Engineer: The target is YigI, a medium/long-chain acyl-CoA thioesterase from Rhodococcus. The site is an exposed strand and the helical surface beside it, and the binder is a 73-residue minibinder.

Target sequence: MRRAQLVSTDGGIVEVRLSNRPELRQQHGFVHGGVISYLADNAVTFAGGIALGGDAVTAHCTVDFARPATGEYLIARAHAVSSTRNQAVCHCTVYSIDGDTERIVAVAQGTVVTARTS

Starting binder: QPDYTLRFSLDEDPTEIFRSLAEQGARVLEARGPEVARRFYREMLRAVRLFGDDAYDENRNAFERRFGAALNQ

Here is the predicted structure of the unmutated complex.
Amino acid sequence: MRRAQLVSTDGGIVEVRLSNRPELRQQHGFVHGGVISYLADNAVTFAGGIALGGDAVTAHCTVDFARPATGEYLIARAHAVSSTRNQAVCHCTVYSIDGDTERIVAVAQGTVVTARTS
Amino acid sequence: QPDYTLRFSLDEDPTEIFRSLAEQGARVLEARGPEVARRFYREMLRAVRLFGDDAYDENRNAFERRFGAALNQ
């Protein structure tokens, strides 16, 4: 862990997109919370996995839903906020996109660990 | 603040994602030069590896051919 730099971008900043489709919506027309959680989990896994060298799995992911998700597509933006040799803590924000409008629909935090085993 | 962001879509299969990331890497090379592009390439390969060893192996040589000359300068 480097002490001289406050932030390293070794884990990268990732943006993961998913188009909104009718099969992703619940009965009231909003994107299912499970789909939002799936998108957040993927973004966290990639951000943490990049920080850890590319062989990683998510051990924990918590998603707080802020607003119903609508619009043409969703994006999740994630980055590792800190990492050790075998673990990364990540933040993620999920947005719905409708034309030029971008709205936060969820926030997530996750822990990614190396998938190293025998 | 960051030199770049890795962007990809879950609507696409790994081959399409790899192609898109390679195009992003070419733009990073043009905009930021070979040192930053080398970092992008490493992060791109880490991201591709998360799709599984088969996806990584299938695409590794294509990545190296596309970026190899620029990254060896």

How do they fit together?

Analyst: Every structure here is computed, and every effect rests on a prediction model's assessment of the interface, with nothing measured. The binder's strand pairs with the target's through backbone hydrogen bonds, from binder L6, F8 and L10 to target I13, E15 and R17. The binder's second helix covers target F46 and I50 and reaches the loop at G53 and G54. Each round alters the best design so far, called the parent sequence.

Engineer: Round 1 combines S9->K in the binder's strand with F51->W in its second helix. What happens?

Analyst: The pair is predicted to be severely damaging. In the parent sequence, S9 grazes target R17 and F51 rests against target F46; afterward, the binder cannot be placed reliably. Lysine may be repelled by the arginine, or tryptophan may be too bulky, but the two effects cannot be separated. Neither change is kept.

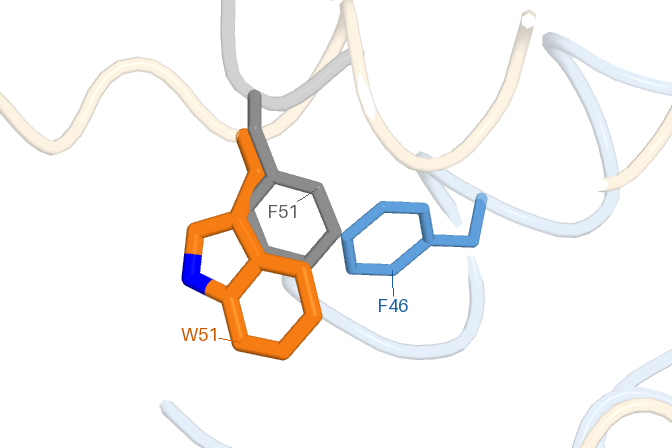
F51->W beside target F46, with the old side chain in gray, the new one in orange and the target in blue. The close-ups each come from a single predicted structure, whose polar contacts are dashed; the discussion ignores those that don't recur across predictions.

Engineer: Round 2 makes D3->P, in the loop before the binder's strand. How does it fare?

Analyst: Predicted binding is stronger. D3 has no stable contact, whereas P3 lies against target I13, taking over from binder P2. A nonpolar ring probably suits that isoleucine better than a carboxylate does, and it may stiffen the approach to the strand. P3 joins the parent sequence.

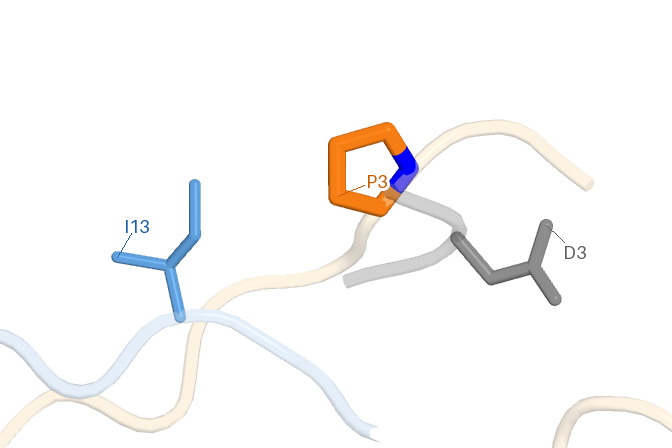
D3->P near target I13, with the old binder laid onto the new pose.

Engineer: What about round 3, E64->F in the binder's third helix?

Analyst: It is predicted to weaken binding. Neither glutamate nor phenylalanine touches the target consistently, so the contacts don't explain the loss. The change is dropped.

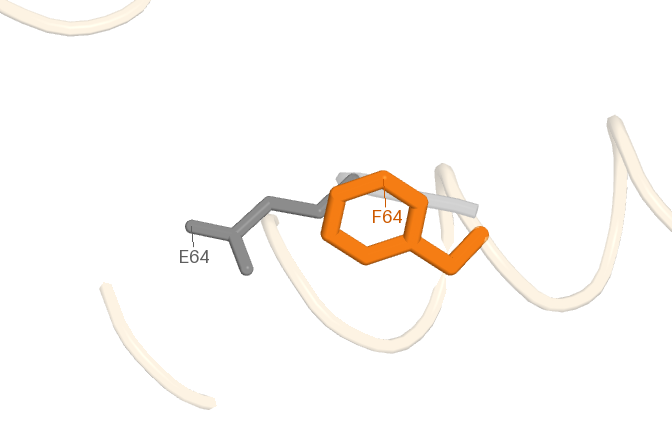
E64->F, with the old binder superimposed on the new pose.

Engineer: Round 4 tries E43->M in the second helix. What is the effect?

Analyst: Predicted binding is weaker. Binder E43 sits against target G11 and I50 and hydrogen bonds to the backbone of G12. Methionine touches G12 and I50 but makes no such bond, and binder F8 loses contact with target V14. The polar link seems worth more here than extra nonpolar surface, and E43 stays.

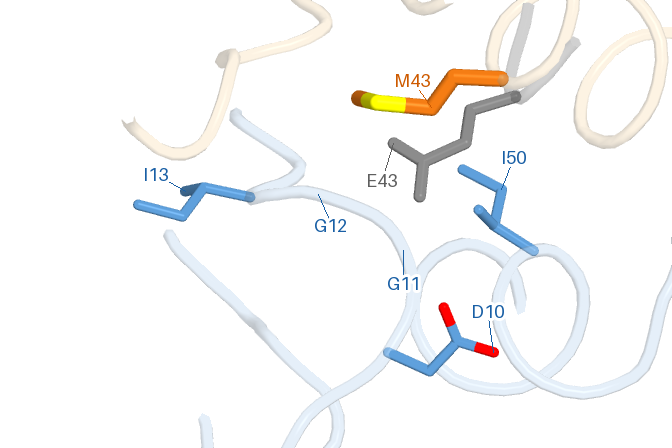
E43->M among target D10, G11, G12, I13 and I50.

Engineer: Round 5 pairs P3->F in the opening loop with R7->F in the strand. And the result?

Analyst: Together they are predicted to weaken binding greatly. In the parent sequence, P3 meets target I13 and R7 forms a salt bridge with target E15. The variant has no dependable placement. Phenylalanine cannot pair with a negative charge, which is a plausible cause, though losing the proline may also matter. Both changes are discarded.

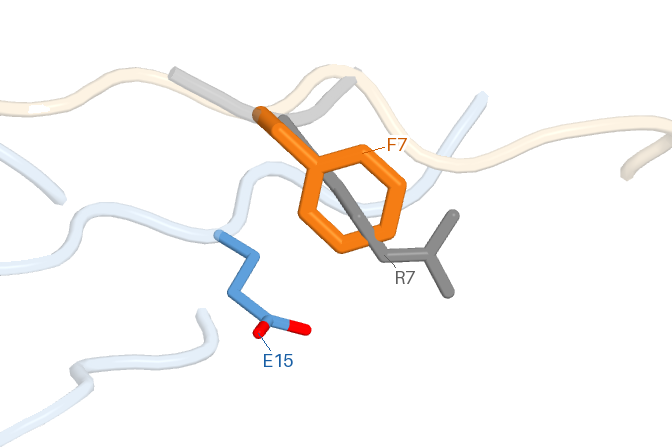
R7->F next to target E15.

Engineer: How does round 6 go, with R46->E in the second helix?

Analyst: It is predicted to be highly damaging. Binder R46 lies along target I50, G53 and G54 and hydrogen bonds to the I50 backbone. With glutamate, the binder's position becomes uncertain. Backbone carbonyls at the end of a helix generally welcome a positive hydrogen bond donor, so a shorter, negative side chain is probably a poor match. R46 remains.

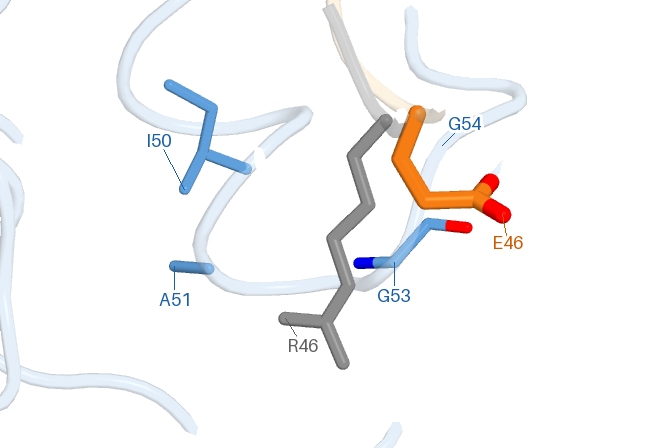
R46->E with target I50, A51, G53 and G54.

Engineer: Round 7 makes L50->E, a turn further along that helix. What follows?

Analyst: Predicted binding is much weaker. Binder L50 nestles against target F46, G49 and G54, while glutamate finds no lasting partner. The binder shifts, gaining contacts such as its R39 with target G53, but losing the bond from its E43 to target G12. The likely problem is the cost of burying a charge on a nonpolar patch. L50 is retained.

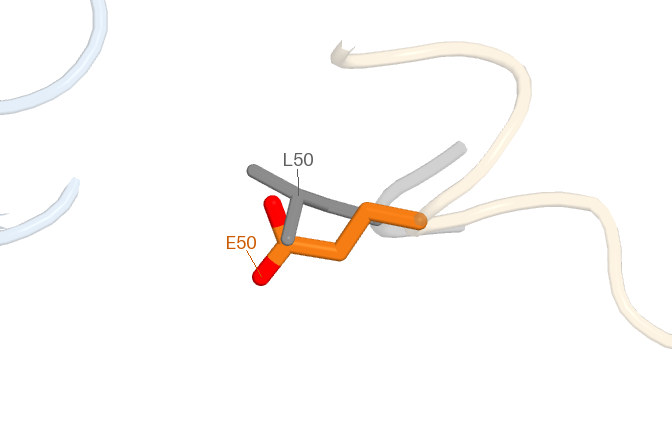
L50->E, with the old binder overlaid on the new pose.

Engineer: Round 8 combines F51->L in the second helix with E64->F in the third. How do they do?

Analyst: The combination is predicted to be advantageous. L51 keeps the contact with target F46, and F64 brushes target L18 and R21, where glutamate had no steady partner. Elsewhere, binder R49 gains a hydrogen bond to the target G53 backbone, binder Y56 reaches target F46, and binder F63 meets target L24, although binder F8 loses target V14. Since E64->F alone was unfavorable, the smaller leucine may be letting the helices settle, or the changes may cooperate. Both enter the parent sequence.

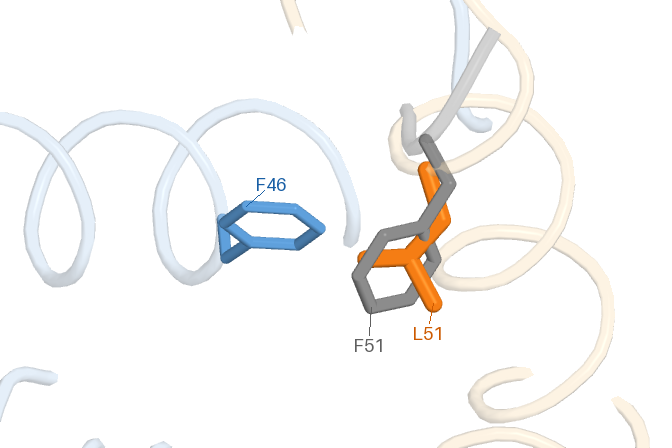
F51->L beside target F46.

Engineer: Round 9 tries L6->F in the strand and F63->W in the third helix. What comes of that?

Analyst: Predicted binding falls sharply. F6 keeps the backbone bonds to target I13 and E15 and adds contact with G12 and I50. However, W63 loses the hold that F63 has on target L18, L24, V35 and Y38. Binder R46 also stops resting on target I50 and G54, and binder R49 loses its bond to G53. Either larger ring could be disturbing the fit, and neither is kept.

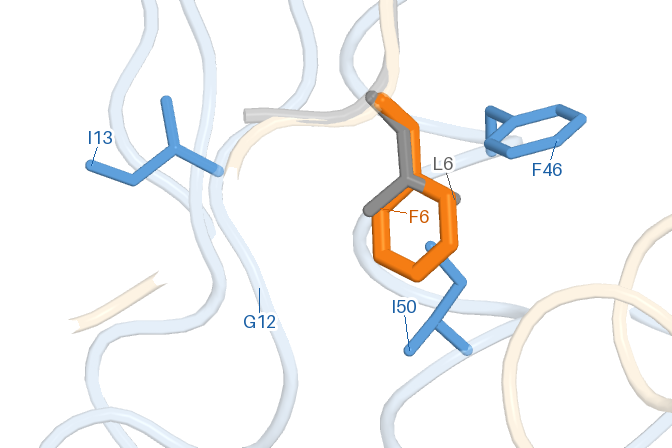
L6->F with target G12, I13, F46 and I50.

Engineer: And D57->E, in the third helix, for round 10?

Analyst: That is predicted to strengthen binding. Neither residue has a stable contact with the target, so the interface offers no explanation. Glutamate generally favors helices more than aspartate does and might steady the binder's fold. E57 is carried forward.

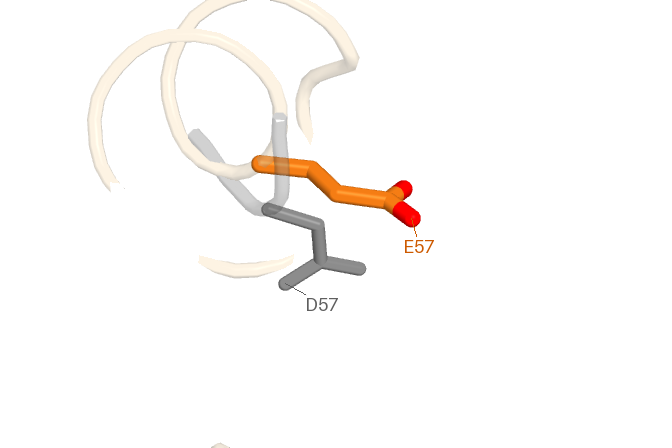
D57->E on the binder.

Engineer: Round 11 makes F8->I in the strand and A69->L in the loop after the third helix. What is the outcome?

Analyst: The pair is predicted to be damaging. I8 preserves the backbone bonds to target E15 and R17 and still touches F46, but loses V16. L69 reaches target R21, E23 and L24, which alanine does not. Meanwhile, binder P3 leaves target I13 and binder F67 leaves target G34. The losses apparently outweigh the gains, though neither change can be blamed alone. The parent sequence stands.

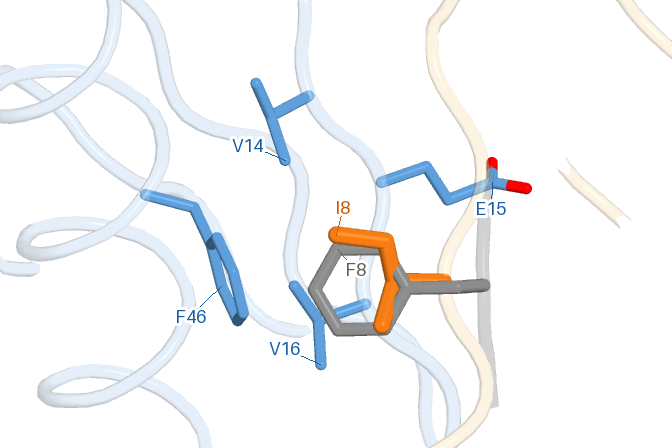
F8->I among target V14, E15, V16 and F46.

Engineer: Round 12 makes L51->F, restoring the starting residue in the second helix. How does it compare?

Analyst: Predicted binding is weaker. This isolates position 51 and shows that leucine is favored over phenylalanine in this background. Both touch target F46, so the contacts alone don't say why; perhaps a rigid aromatic ring fits less comfortably there. L51 stays.

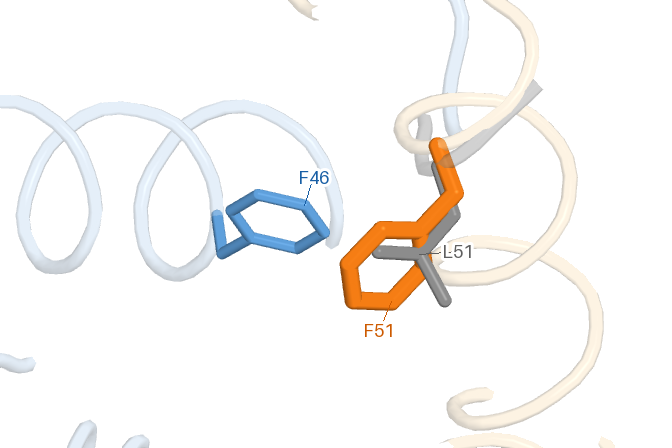
L51->F next to target F46.

Engineer: What does A47->V, also in the second helix, do in round 13?

Analyst: It is predicted to be tolerated, with little difference either way. Valine touches target F46 and I50 just as alanine does, while binder L6 picks up target G12 and binder F8 picks up target V14. There seems to be room for a slightly larger nonpolar group, but no reward. The parent sequence keeps A47.

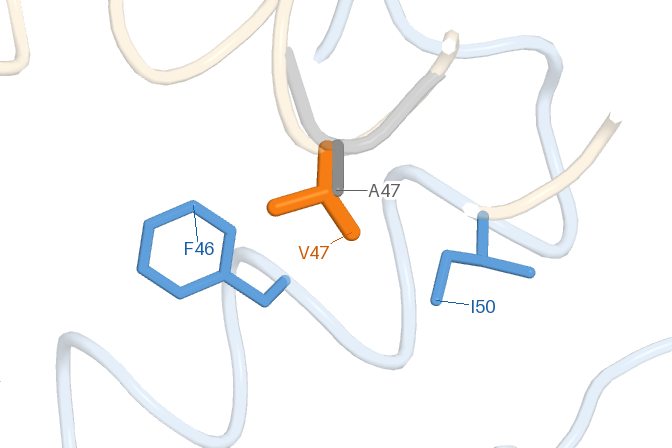
A47->V against target F46 and I50.

Engineer: Round 14 is T5->V in the strand. What happens there?

Analyst: Predicted binding is about the same. Threonine contacts target I13 and E15, while valine keeps only I13, and binder A70 gains a contact with target E23. Both side chains are branched and suit strands, which suggests the hydroxyl is dispensable. T5 remains.

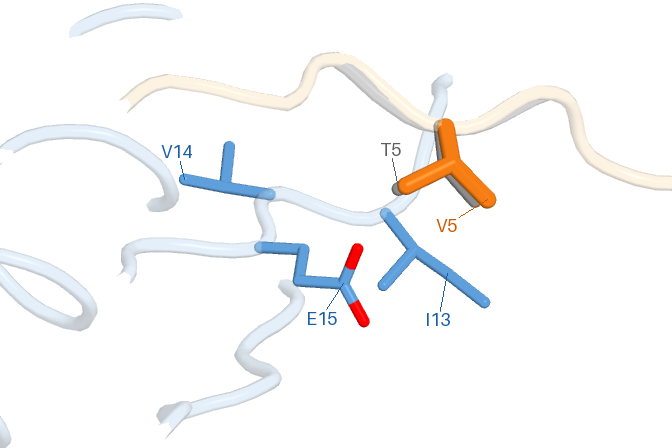
T5->V alongside target I13, V14 and E15.

Engineer: Round 15 tries L50->A in the second helix. With what result?

Analyst: It is predicted to weaken binding substantially. Alanine still touches target F46 but falls short of G49 and G54. The binder's strand gains some contacts, yet its T5, Y56 and F63 lose target I13, F46 and V35, respectively. Taken with the glutamate variant, this suggests that position 50 needs both nonpolar character and enough bulk to fill the space. L50 is kept.

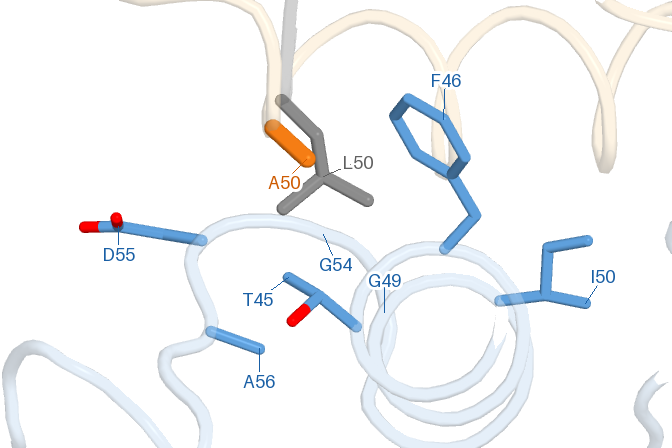
L50->A with target T45, F46, G49, I50, G54, D55 and A56.

Engineer: How about F63->T, in the third helix, in round 16?

Analyst: The change is predicted to be very damaging. Binder F63 leans on target V35 and Y38, and threonine makes no consistent contact. Tryptophan also lost contact here, albeit alongside another change, so phenylalanine may be well sized for this hydrophobic surface. F63 stays.

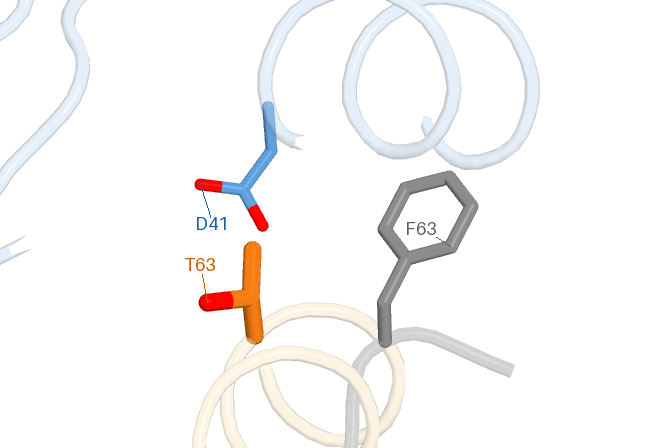
F63->T and target D41, with the old binder laid onto the new pose.

Engineer: Round 17 makes L51->K in the second helix. How does that fare?

Analyst: It is predicted to be tolerated, leaving binding essentially level. Lysine gives up leucine's contact with target F46, and the binder shifts. Its F18 and L21 now cover F46, and its Y56 hydrogen bonds to target N42, while its P3 loses target I13 and its E43 loses target G11 and G12. The rearrangement seems to compensate, so leucine is not indispensable, but the change is not adopted.

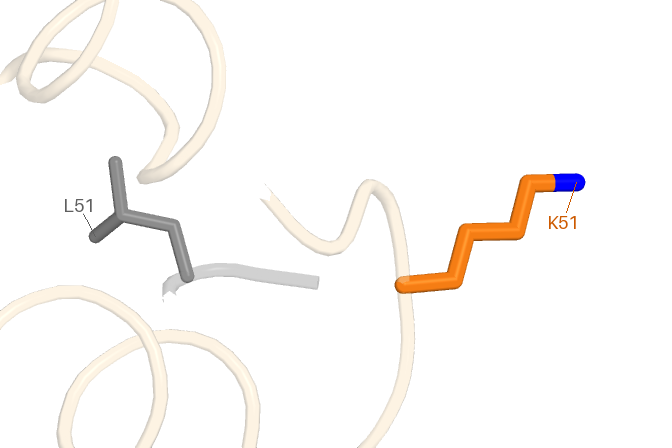
L51->K, with the old binder superimposed on the new pose.

Engineer: Which design is best overall?

Analyst: The parent sequence from round 10, carrying D3->P, F51->L, D57->E and E64->F. Its predicted binding is far stronger than the starting binder's, and its interface is modelled with confidence.

Final binder: QPPYTLRFSLDEDPTEIFRSLAEQGARVLEARGPEVARRFYREMLRAVRLLGDDAYEENRNAFFRRFGAALNQ

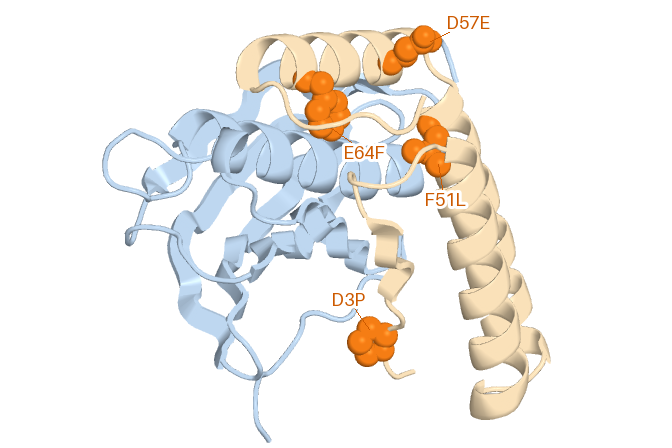
The whole final complex, with the target in pale blue, the binder in pale orange and the side chains that differ from the start as orange spheres.

Engineer: So what does this target want from a binder?

Analyst: The predictions favor a strand paired with target I13 through R17. Proline at binder position 3 leads into it, R7 complements target E15, and F8 spans target V16 and F46. Position 5 accepts threonine or valine.

On the binder's second helix, they favor a nonpolar center over target F46 and I50, with alanine or valine at 47 and leucine at 50. Beside it, binder E43 and R46 supply hydrogen bonds to the target backbone. At 51, leucine does better than phenylalanine, and lysine is accommodated with a shifted pose.

On the third helix, they favor F63 against target V35 and Y38, and glutamate at 57, away from direct contact. Binder Y56 and F67 extend the modelled interface, though neither is varied, and F64 shows no benefit on its own.

The predictions argue against shrinking or putting a negative charge on position 50, reversing the charge at 46, losing the hydrogen bond at 43, and placing a small polar residue at 63. They also suggest caution with added aromatic bulk at 3, 6, 7, 51 and 63, though most of that evidence comes from paired changes.